Biochemist: How does the starting antibody Fv sit on its target, an HMA domain-containing protein from Bacteroidota?

Target: MVEVFKTNVEDKIIADKITAELQSMFGGDINYDLDDCDKILRVESDEVIPEKISEVLICKGFICEVLE

Starting design: VH: QVQLLESGGKLVKPGGSLRLSCAASGFTFKPGLDIWIRQAPGKGLEWISYIFSLSGAPIYADSLMGRFTISRDNAKNSLYLQMNSLRTEDTAVYYCARRDVEDDKETGTIKLTRHWGQGTLVTVSS VL: DIVMTQSPLSLPVTPGEPASISCRSSQSYSDSQQSSFLEWYLQKPGQSPQLLIYLASNIASGVPDRFSGSGSGTDFTLKISRVEAEDAGVYYCMQEHFSVRTFGGGTKVEIK

In silico complex, binder last:
């Protein structure tokens, strides 16, 4: 499954740390497209639950919304 | 208004066990982060563990050596800390805290909040 | 492990004057204030700690705008533009790195 999220993470170092944390928690292939105006987080995994992904970011103070 | 209330702190002997509770009220269930922090008498703050409401994934400070277990009962909106093999250096006031966000849709900004309980005293002594 | 070093350890301040507290991390998070996982807390006498600042510079809900945070990399600063009597207490910085959270040793702000 692949889920795509709009975020407001702007810094590559922070995005890399968030990616590493999400990979540790949920596994899968996780990457950021900070060049996109929506600062796209992409999660590819067998068991993606979007609300659990967004919970991590919002608890850090970032916006995180599923894109259709 | 979110309110957190810790309970269960008491005097225990070294090697003993104790379960702390943190009851939360003033909000409907939502995504969030629940945290245990302690403060030894006259000392600074020390992080113990946290747990996410949805994932239920716990993380612990390495200094605890696997002696503590955090858990959450979403139906009761309650947070727990099971403490085993207690030592005198575990003597502290134990606080629960919850991290939430406020979403201002008109401005598109997010503000982080954190609510704290009043603390419960655990004394580990012979 | 991350070590968080605060200075000064004690800061006596006259009401109405500015105050500044420093926090140094042994490990850098970011080049940007807005992206740093650095928080500031105030513990007033006899009370639980309160969040003041998150992500190095964002003011938490309900916190007066006389508080501000700045810094990046390893060096961070909390400023109070005009100290009030209610600002007395111990200030802690805390850095979040992956799953690990580390508090600084604290700075005691005393009102003269």

Structural biologist: Structures and outcomes alike are computed here, and nothing is measured. Numbering runs sequentially along each chain; I mark antibody residues heavy or light, and the rest are the target's. The heavy chain lies against a target helix, with heavy Phe52 touching Glu55, Val56, Cys59 and nearby Met25. The light chain covers Ile14, Lys17 and the loop at Gly61 and Phe62, while light Glu96 forms a salt bridge with Lys60.

Biochemist: What happens with heavy Arg99Leu, light His97Asp and light Phe98Ala?

Structural biologist: The arginine touches Cys59 and hydrogen-bonds to its backbone, the histidine grazes Lys17, and the phenylalanine has no lasting partner. The design is predicted to bind more tightly and becomes the incumbent, the basis for further substitutions. Leucine stays against Cys59, aspartate forms a salt bridge with Lys17, and heavy Ile110 reaches Ile58. Nonpolar packing and charge pairing may both contribute.

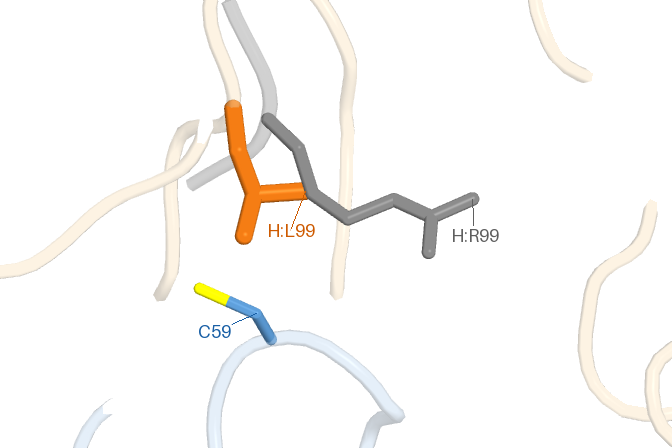
Heavy Arg99Leu beside target Cys59, with the old side chain gray, the new one orange and target residues blue. In every panel, a dashed line is a polar contact in that particular model; the discussion ignores those that don't recur across predictions.

Biochemist: And heavy Pro31Gly, heavy Leu99Phe and light Leu55Phe?

Structural biologist: The proline rests on Glu55, heavy Leu99 on Cys59, and light Leu55 on Gly61 and Phe62. This design ranks worse. Light Phe55 keeps those partners, but both heavy positions disengage, and the pose shifts, taking heavy Phe52 off Met25 and Val56. Added bulk or a looser backbone could be responsible.

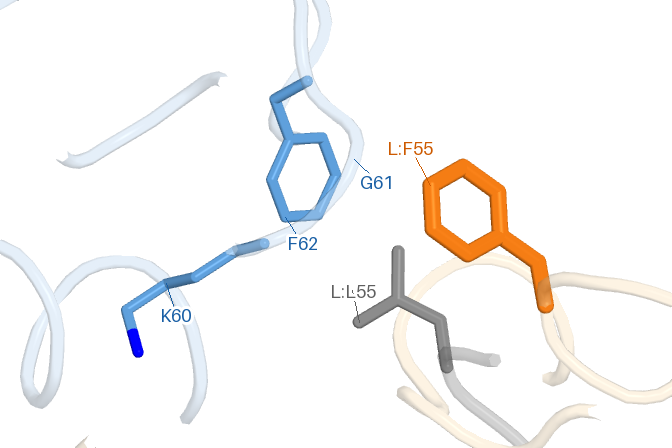
Light Leu55Phe with target Lys60, Gly61 and Phe62.

Biochemist: What about heavy Lys111Glu, light Gln33Asp and light Gln34Ser?

Structural biologist: Only light Gln34 has a steady contact, with Ile13. The prediction is essentially unchanged, so the incumbent stays. None of the replacements engages the target, suggesting these positions matter little.

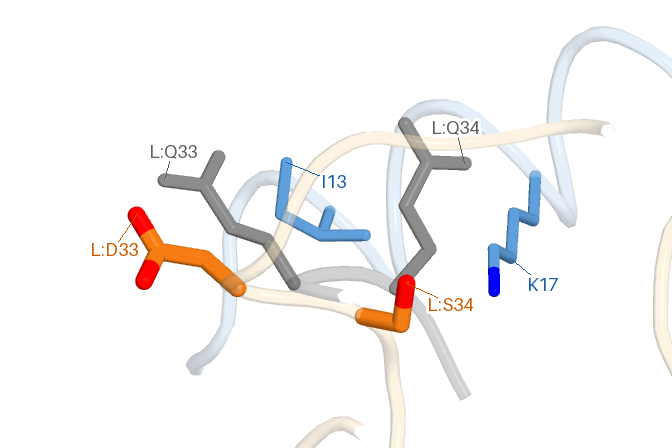
Light Gln34Ser and Gln33Asp with target Ile13 and Lys17.

Biochemist: Heavy Ile110Val alone?

Structural biologist: The isoleucine lies against Ile58, Gly61 and Ile63. The design ranks about level and is not kept. Valine meets Gly61 and Phe62, so a smaller branched hydrophobe apparently serves too.

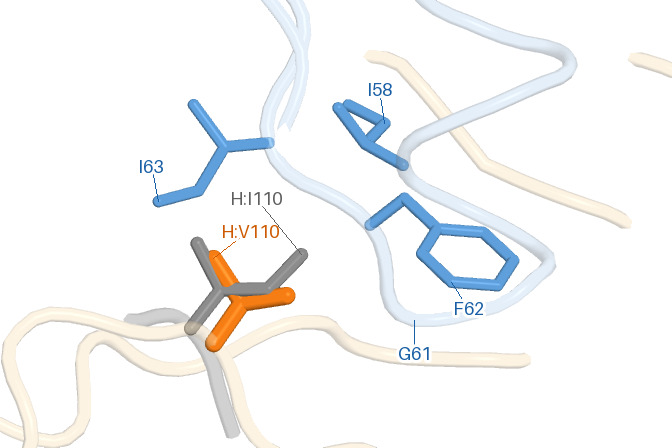
Heavy Ile110Val with target Ile58, Gly61, Phe62 and Ile63.

Biochemist: How about heavy Phe52Leu with heavy Ile110Thr?

Structural biologist: The ring spans Met25, Glu55, Val56 and Cys59, and the isoleucine sits as before. The calculation disfavors the pair. Leucine misses Met25 and Val56, and threonine only brushes Ile63. Lost hydrophobic contact at either site could explain it.

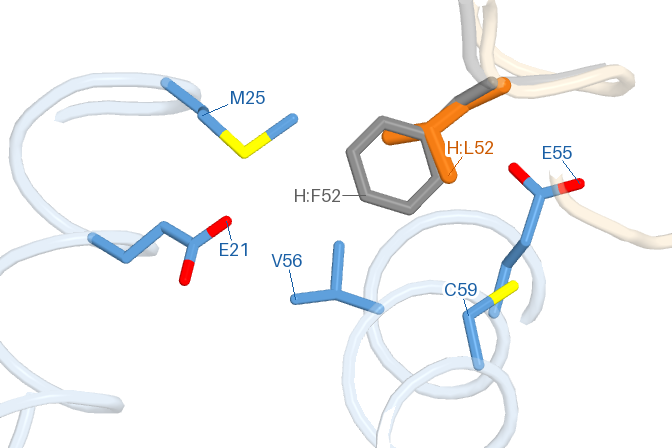
Heavy Phe52Leu with target Met25, Glu55, Val56 and Cys59.

Biochemist: And heavy Gly108Gln with light Phe37Leu?

Structural biologist: The glycine has no stable contact, while the phenylalanine touches Ile14, Lys17 and Lys60. This design comes out ahead in the prediction, and both substitutions carry forward. Glutamine skims Lys6, Asn8 and Ile63; leucine settles against Lys60 and Phe62, and light Leu55 also reaches Lys60. The smaller residue may let that patch fit better, though neither substitution is tested alone.

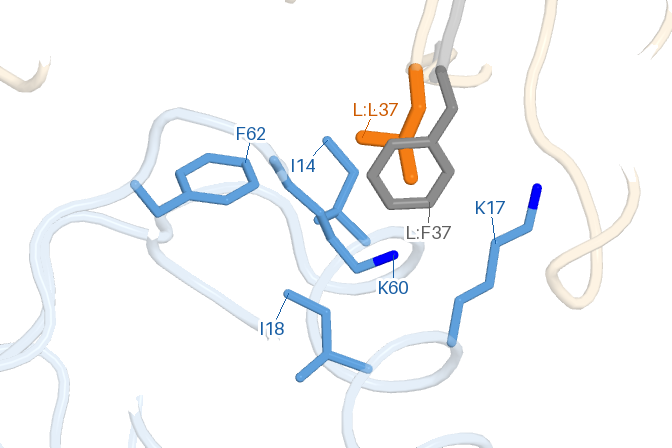
Light Phe37Leu with target Ile14, Lys17, Lys60 and Phe62.

Biochemist: What does heavy Ser53Leu do?

Structural biologist: The serine hydrogen-bonds to Glu55 through its own backbone. The substitution is expected to help, giving a new incumbent. Leucine makes the same bond and adds no contact, so the contacts leave the gain unexplained.

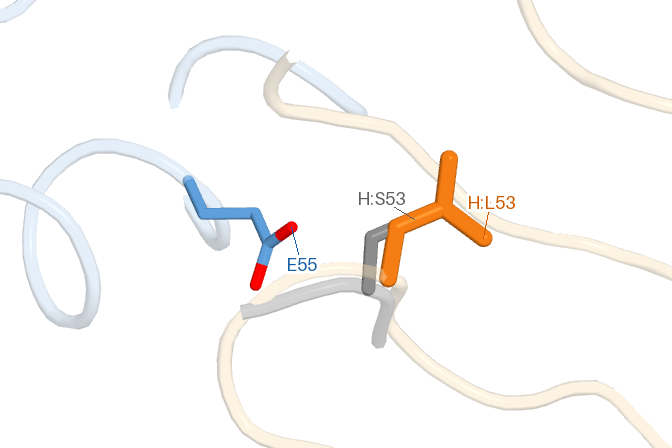
Heavy Ser53Leu with target Glu55.

Biochemist: Heavy Ile110Val together with light Tyr29Val and light Gln34Tyr?

Structural biologist: The isoleucine now covers Ile58 and Gly61 through Ile63, light Tyr29 meets Lys17, and light Gln34 meets Glu10. The prediction hardly moves, and the incumbent stands. Heavy Val110 and light Tyr34 retain those partners, while light Val29 makes only glancing contacts. Light Ser30 gains Ile14, perhaps compensating.

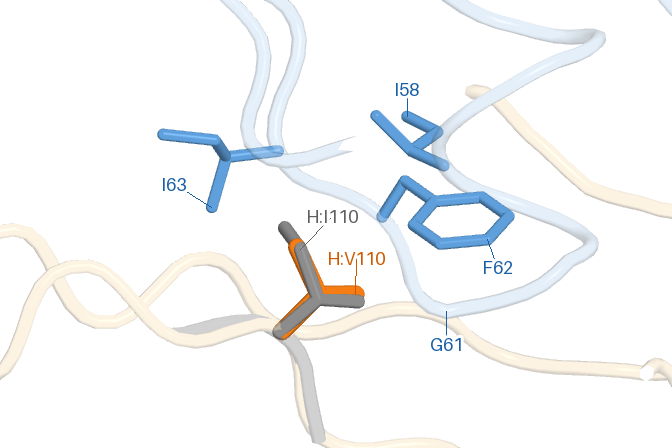
Heavy Ile110Val with target Ile58 and Gly61 through Ile63.

Biochemist: What of heavy Phe52His, light Ser32Gly and light Leu37Tyr?

Structural biologist: The phenylalanine occupies its helical patch, the serine's backbone bonds to Asp11, and the leucine touches Lys60 and Phe62. Predicted binding is weaker. Histidine loses Val56 and Cys59, glycine loses the bond, and tyrosine loses Phe62. Thinner hydrophobic packing may outweigh new hydrogen bonds from light Gln34 to the target backbone.

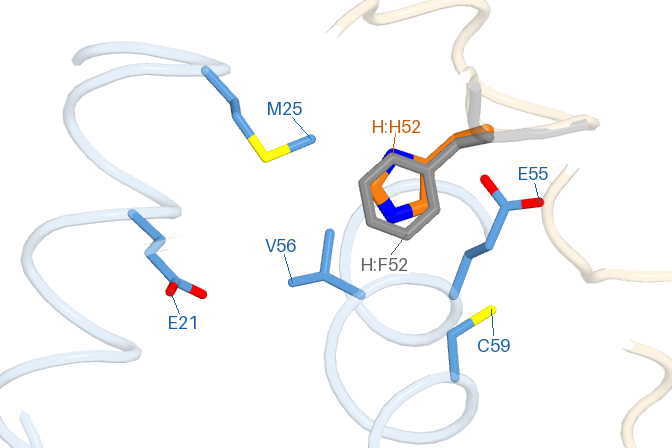
Heavy Phe52His with target Met25, Glu55, Val56 and Cys59.

Biochemist: And heavy Ala57Ser, light Leu55Arg and light Asp97Trp?

Structural biologist: The alanine grazes Met25, the leucine lines Lys60 through Phe62, and the aspartate pairs with Lys17. The design roughly ties with the incumbent, which stays. Serine sits against Met25, arginine bonds to the Gly61 backbone, and tryptophan scarcely reaches Lys17. Either the gains offset the lost salt bridge, or that bridge contributes little.

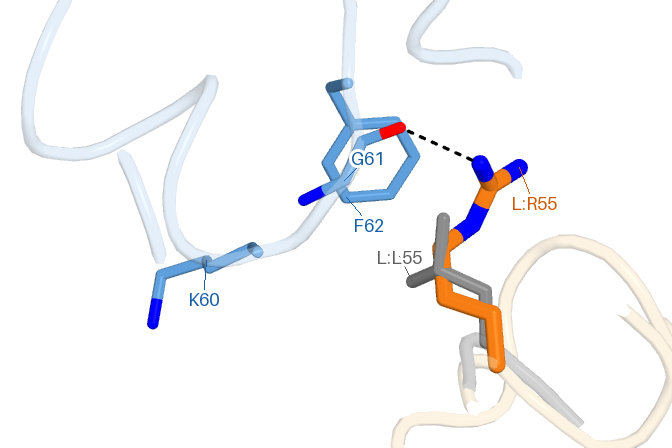
Light Leu55Arg with target Lys60, Gly61 and Phe62.

Biochemist: How do heavy Leu99Ile, heavy Thr109Ser and light Tyr29Ala fare?

Structural biologist: Beforehand, leucine touches Cys59, threonine brushes Ile63, and tyrosine leans on Lys17. The design comes out behind in the prediction. Isoleucine and alanine lose those contacts, and the pose shifts. Serine bonds to the backbone of Gly61 and Phe62, but heavy Ile110 leaves Ile58 and Gly61. The new bonds seem a poor exchange for that packing.

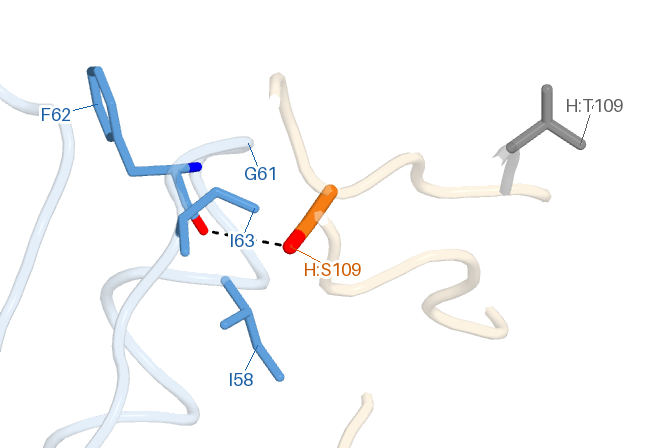
Heavy Thr109Ser with target Ile58 and Gly61 through Ile63, the old binder laid onto the new pose.

Biochemist: Heavy Phe52Asn, heavy Ser55Trp and light Tyr29Ile?

Structural biologist: The serine nestles against Phe26 and Lys52, its backbone bonded to Glu55; the phenylalanine covers its usual patch, and the tyrosine meets Lys17. This design ranks far worse. The prediction cannot place it reliably, so its contacts are unknown. Removing a central ring while crowding a small site nearby is a plausible cause.

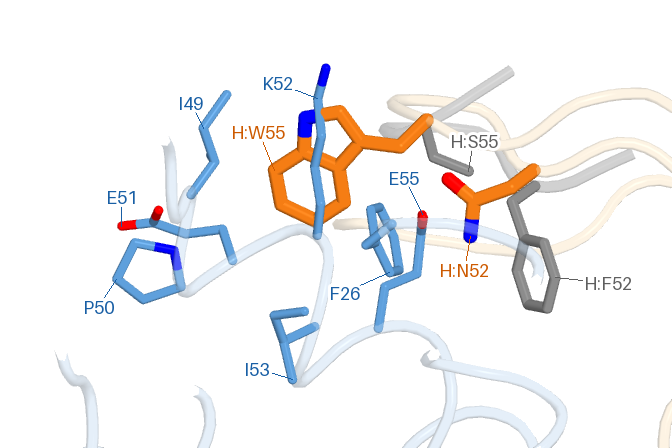
Heavy Ser55Trp and Phe52Asn laid onto the earlier pose, with target Phe26, Lys52 and Glu55.

Biochemist: What about light Ser35Lys and light Glu96Asp?

Structural biologist: The serine skims Asp11, Ile14 and Phe62; the glutamate pairs with Lys60 but lies near the similarly charged Glu21. The calculation shows no real preference, so neither is kept. The lysine's backbone bonds to Asp11, while the shorter aspartate gives up both the salt bridge and the repulsion, which may cancel out.

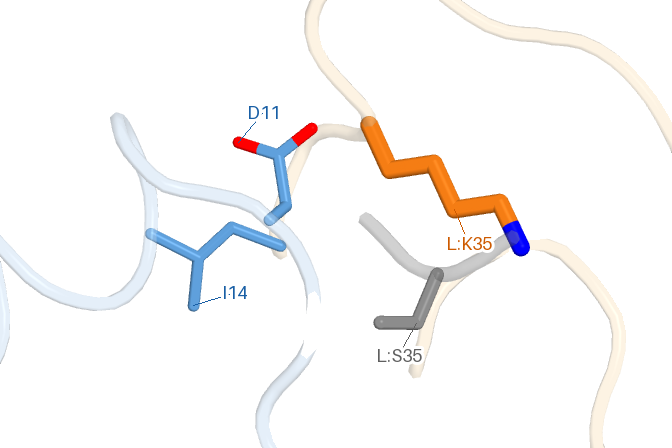
Light Ser35Lys with target Asp11 and Ile14, the old binder laid onto the new pose.

Biochemist: And heavy Gly32Asn, light Ser32Ile and light Asp97Asn?

Structural biologist: The glycine and serine backbones bond to Glu55 and Asp11 respectively, and the aspartate pairs with Lys17. Together the substitutions are expected to hurt. Heavy Asn32 reaches Cys59 and the Glu55 backbone, light Ile32 disengages, and light Asn97 hydrogen-bonds to Lys17. Heavy Pro31 and heavy Leu53 lose their holds on Glu55, suggesting a disturbed fit around it.

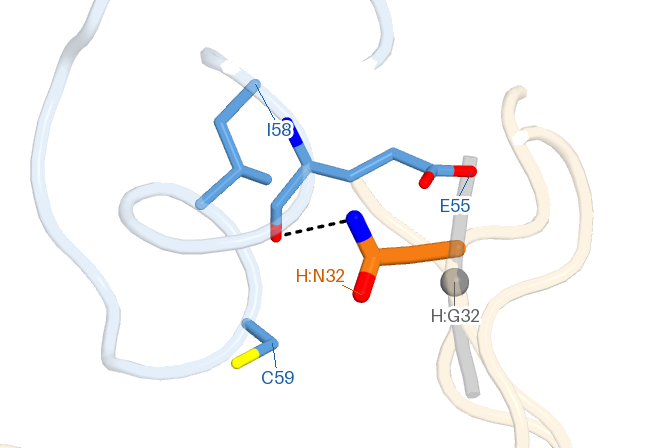
Heavy Gly32Asn with target Glu55, Ile58 and Cys59.

Biochemist: What follows from heavy Pro31Thr, heavy Ser55Arg and light Leu37Ile?

Structural biologist: Proline touches Glu55 and Ile58, serine Phe26, Lys52 and Glu55, and leucine Lys60 and Phe62. The design is predicted to bind more weakly. Threonine loses Ile58, arginine trades Lys52 for Met25, and both light Ile37 and heavy Ile110 miss Phe62. Reduced nonpolar contact is a likely reason.

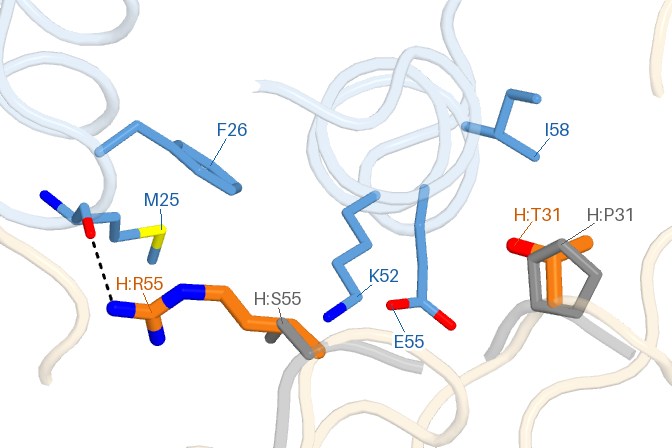
Heavy Ser55Arg and Pro31Thr with target Met25, Phe26, Lys52, Glu55 and Ile58.

Biochemist: And light Ser99Gly?

Structural biologist: The serine hydrogen-bonds to Glu21. The ranking is about the same, leaving the incumbent in place. Glycine loses the bond, which therefore looks dispensable.

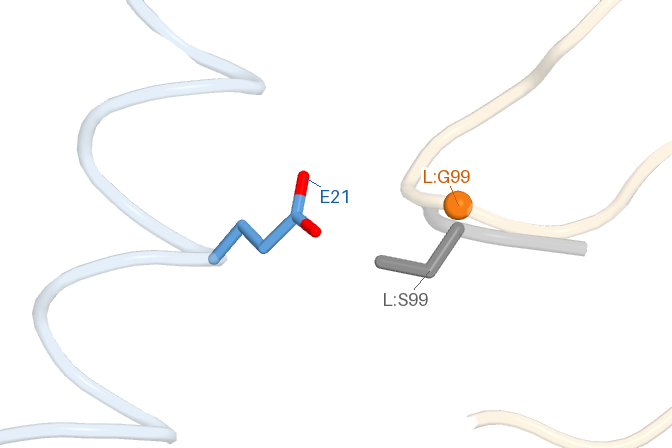
Light Ser99Gly with target Glu21.

Biochemist: Which design is best overall?

Structural biologist: The one carrying heavy Ser53Leu, Arg99Leu and Gly108Gln, with light Phe37Leu, His97Asp and Phe98Ala. It ranks far better than the start, and its interface is predicted with moderate confidence.

Final design: VH: QVQLLESGGKLVKPGGSLRLSCAASGFTFKPGLDIWIRQAPGKGLEWISYIFLLSGAPIYADSLMGRFTISRDNAKNSLYLQMNSLRTEDTAVYYCARLDVEDDKETQTIKLTRHWGQGTLVTVSS VL: DIVMTQSPLSLPVTPGEPASISCRSSQSYSDSQQSSLLEWYLQKPGQSPQLLIYLASNIASGVPDRFSGSGSGTDFTLKISRVEAEDAGVYYCMQEDASVRTFGGGTKVEIK

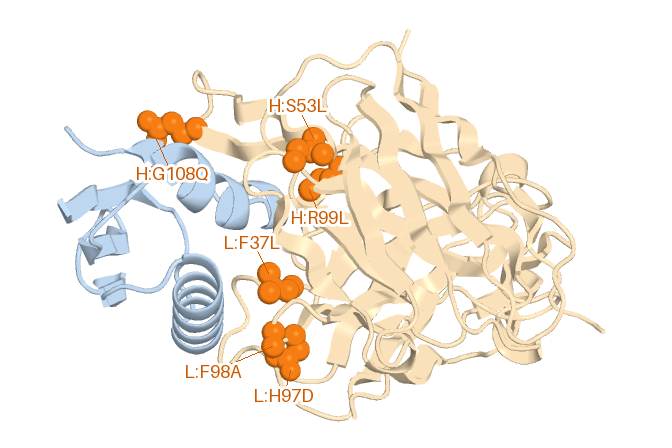
The final complex, with the target pale blue, the binder pale orange and side chains that differ from the start as orange spheres.

Biochemist: So what does this target want from a binder?

Structural biologist: The predictions favor hydrophobic cover from Val56 to Ile63: phenylalanine at heavy 52, leucine at heavy 99 and light 37, and isoleucine or valine at heavy 110. Around Glu55 they favor backbone hydrogen bonds, in loops carrying heavy Pro31, Gly32, Leu53 and Ser55. Only heavy Leu53 shows its benefit in isolation; most other preferences are inferred from combinations. Acidic residues at light 96 and 97 complement Lys60 and Lys17, although either salt bridge can go in a design that ranks level.

The designs to avoid, by these predictions, put a smaller or more polar residue at heavy 52, swap heavy Leu99 or light Leu37 for an aromatic residue or isoleucine, replace heavy Pro31, or add bulk at heavy 32 or 55. Extra hydrogen bonds do not appear to make up for losing that close nonpolar fit.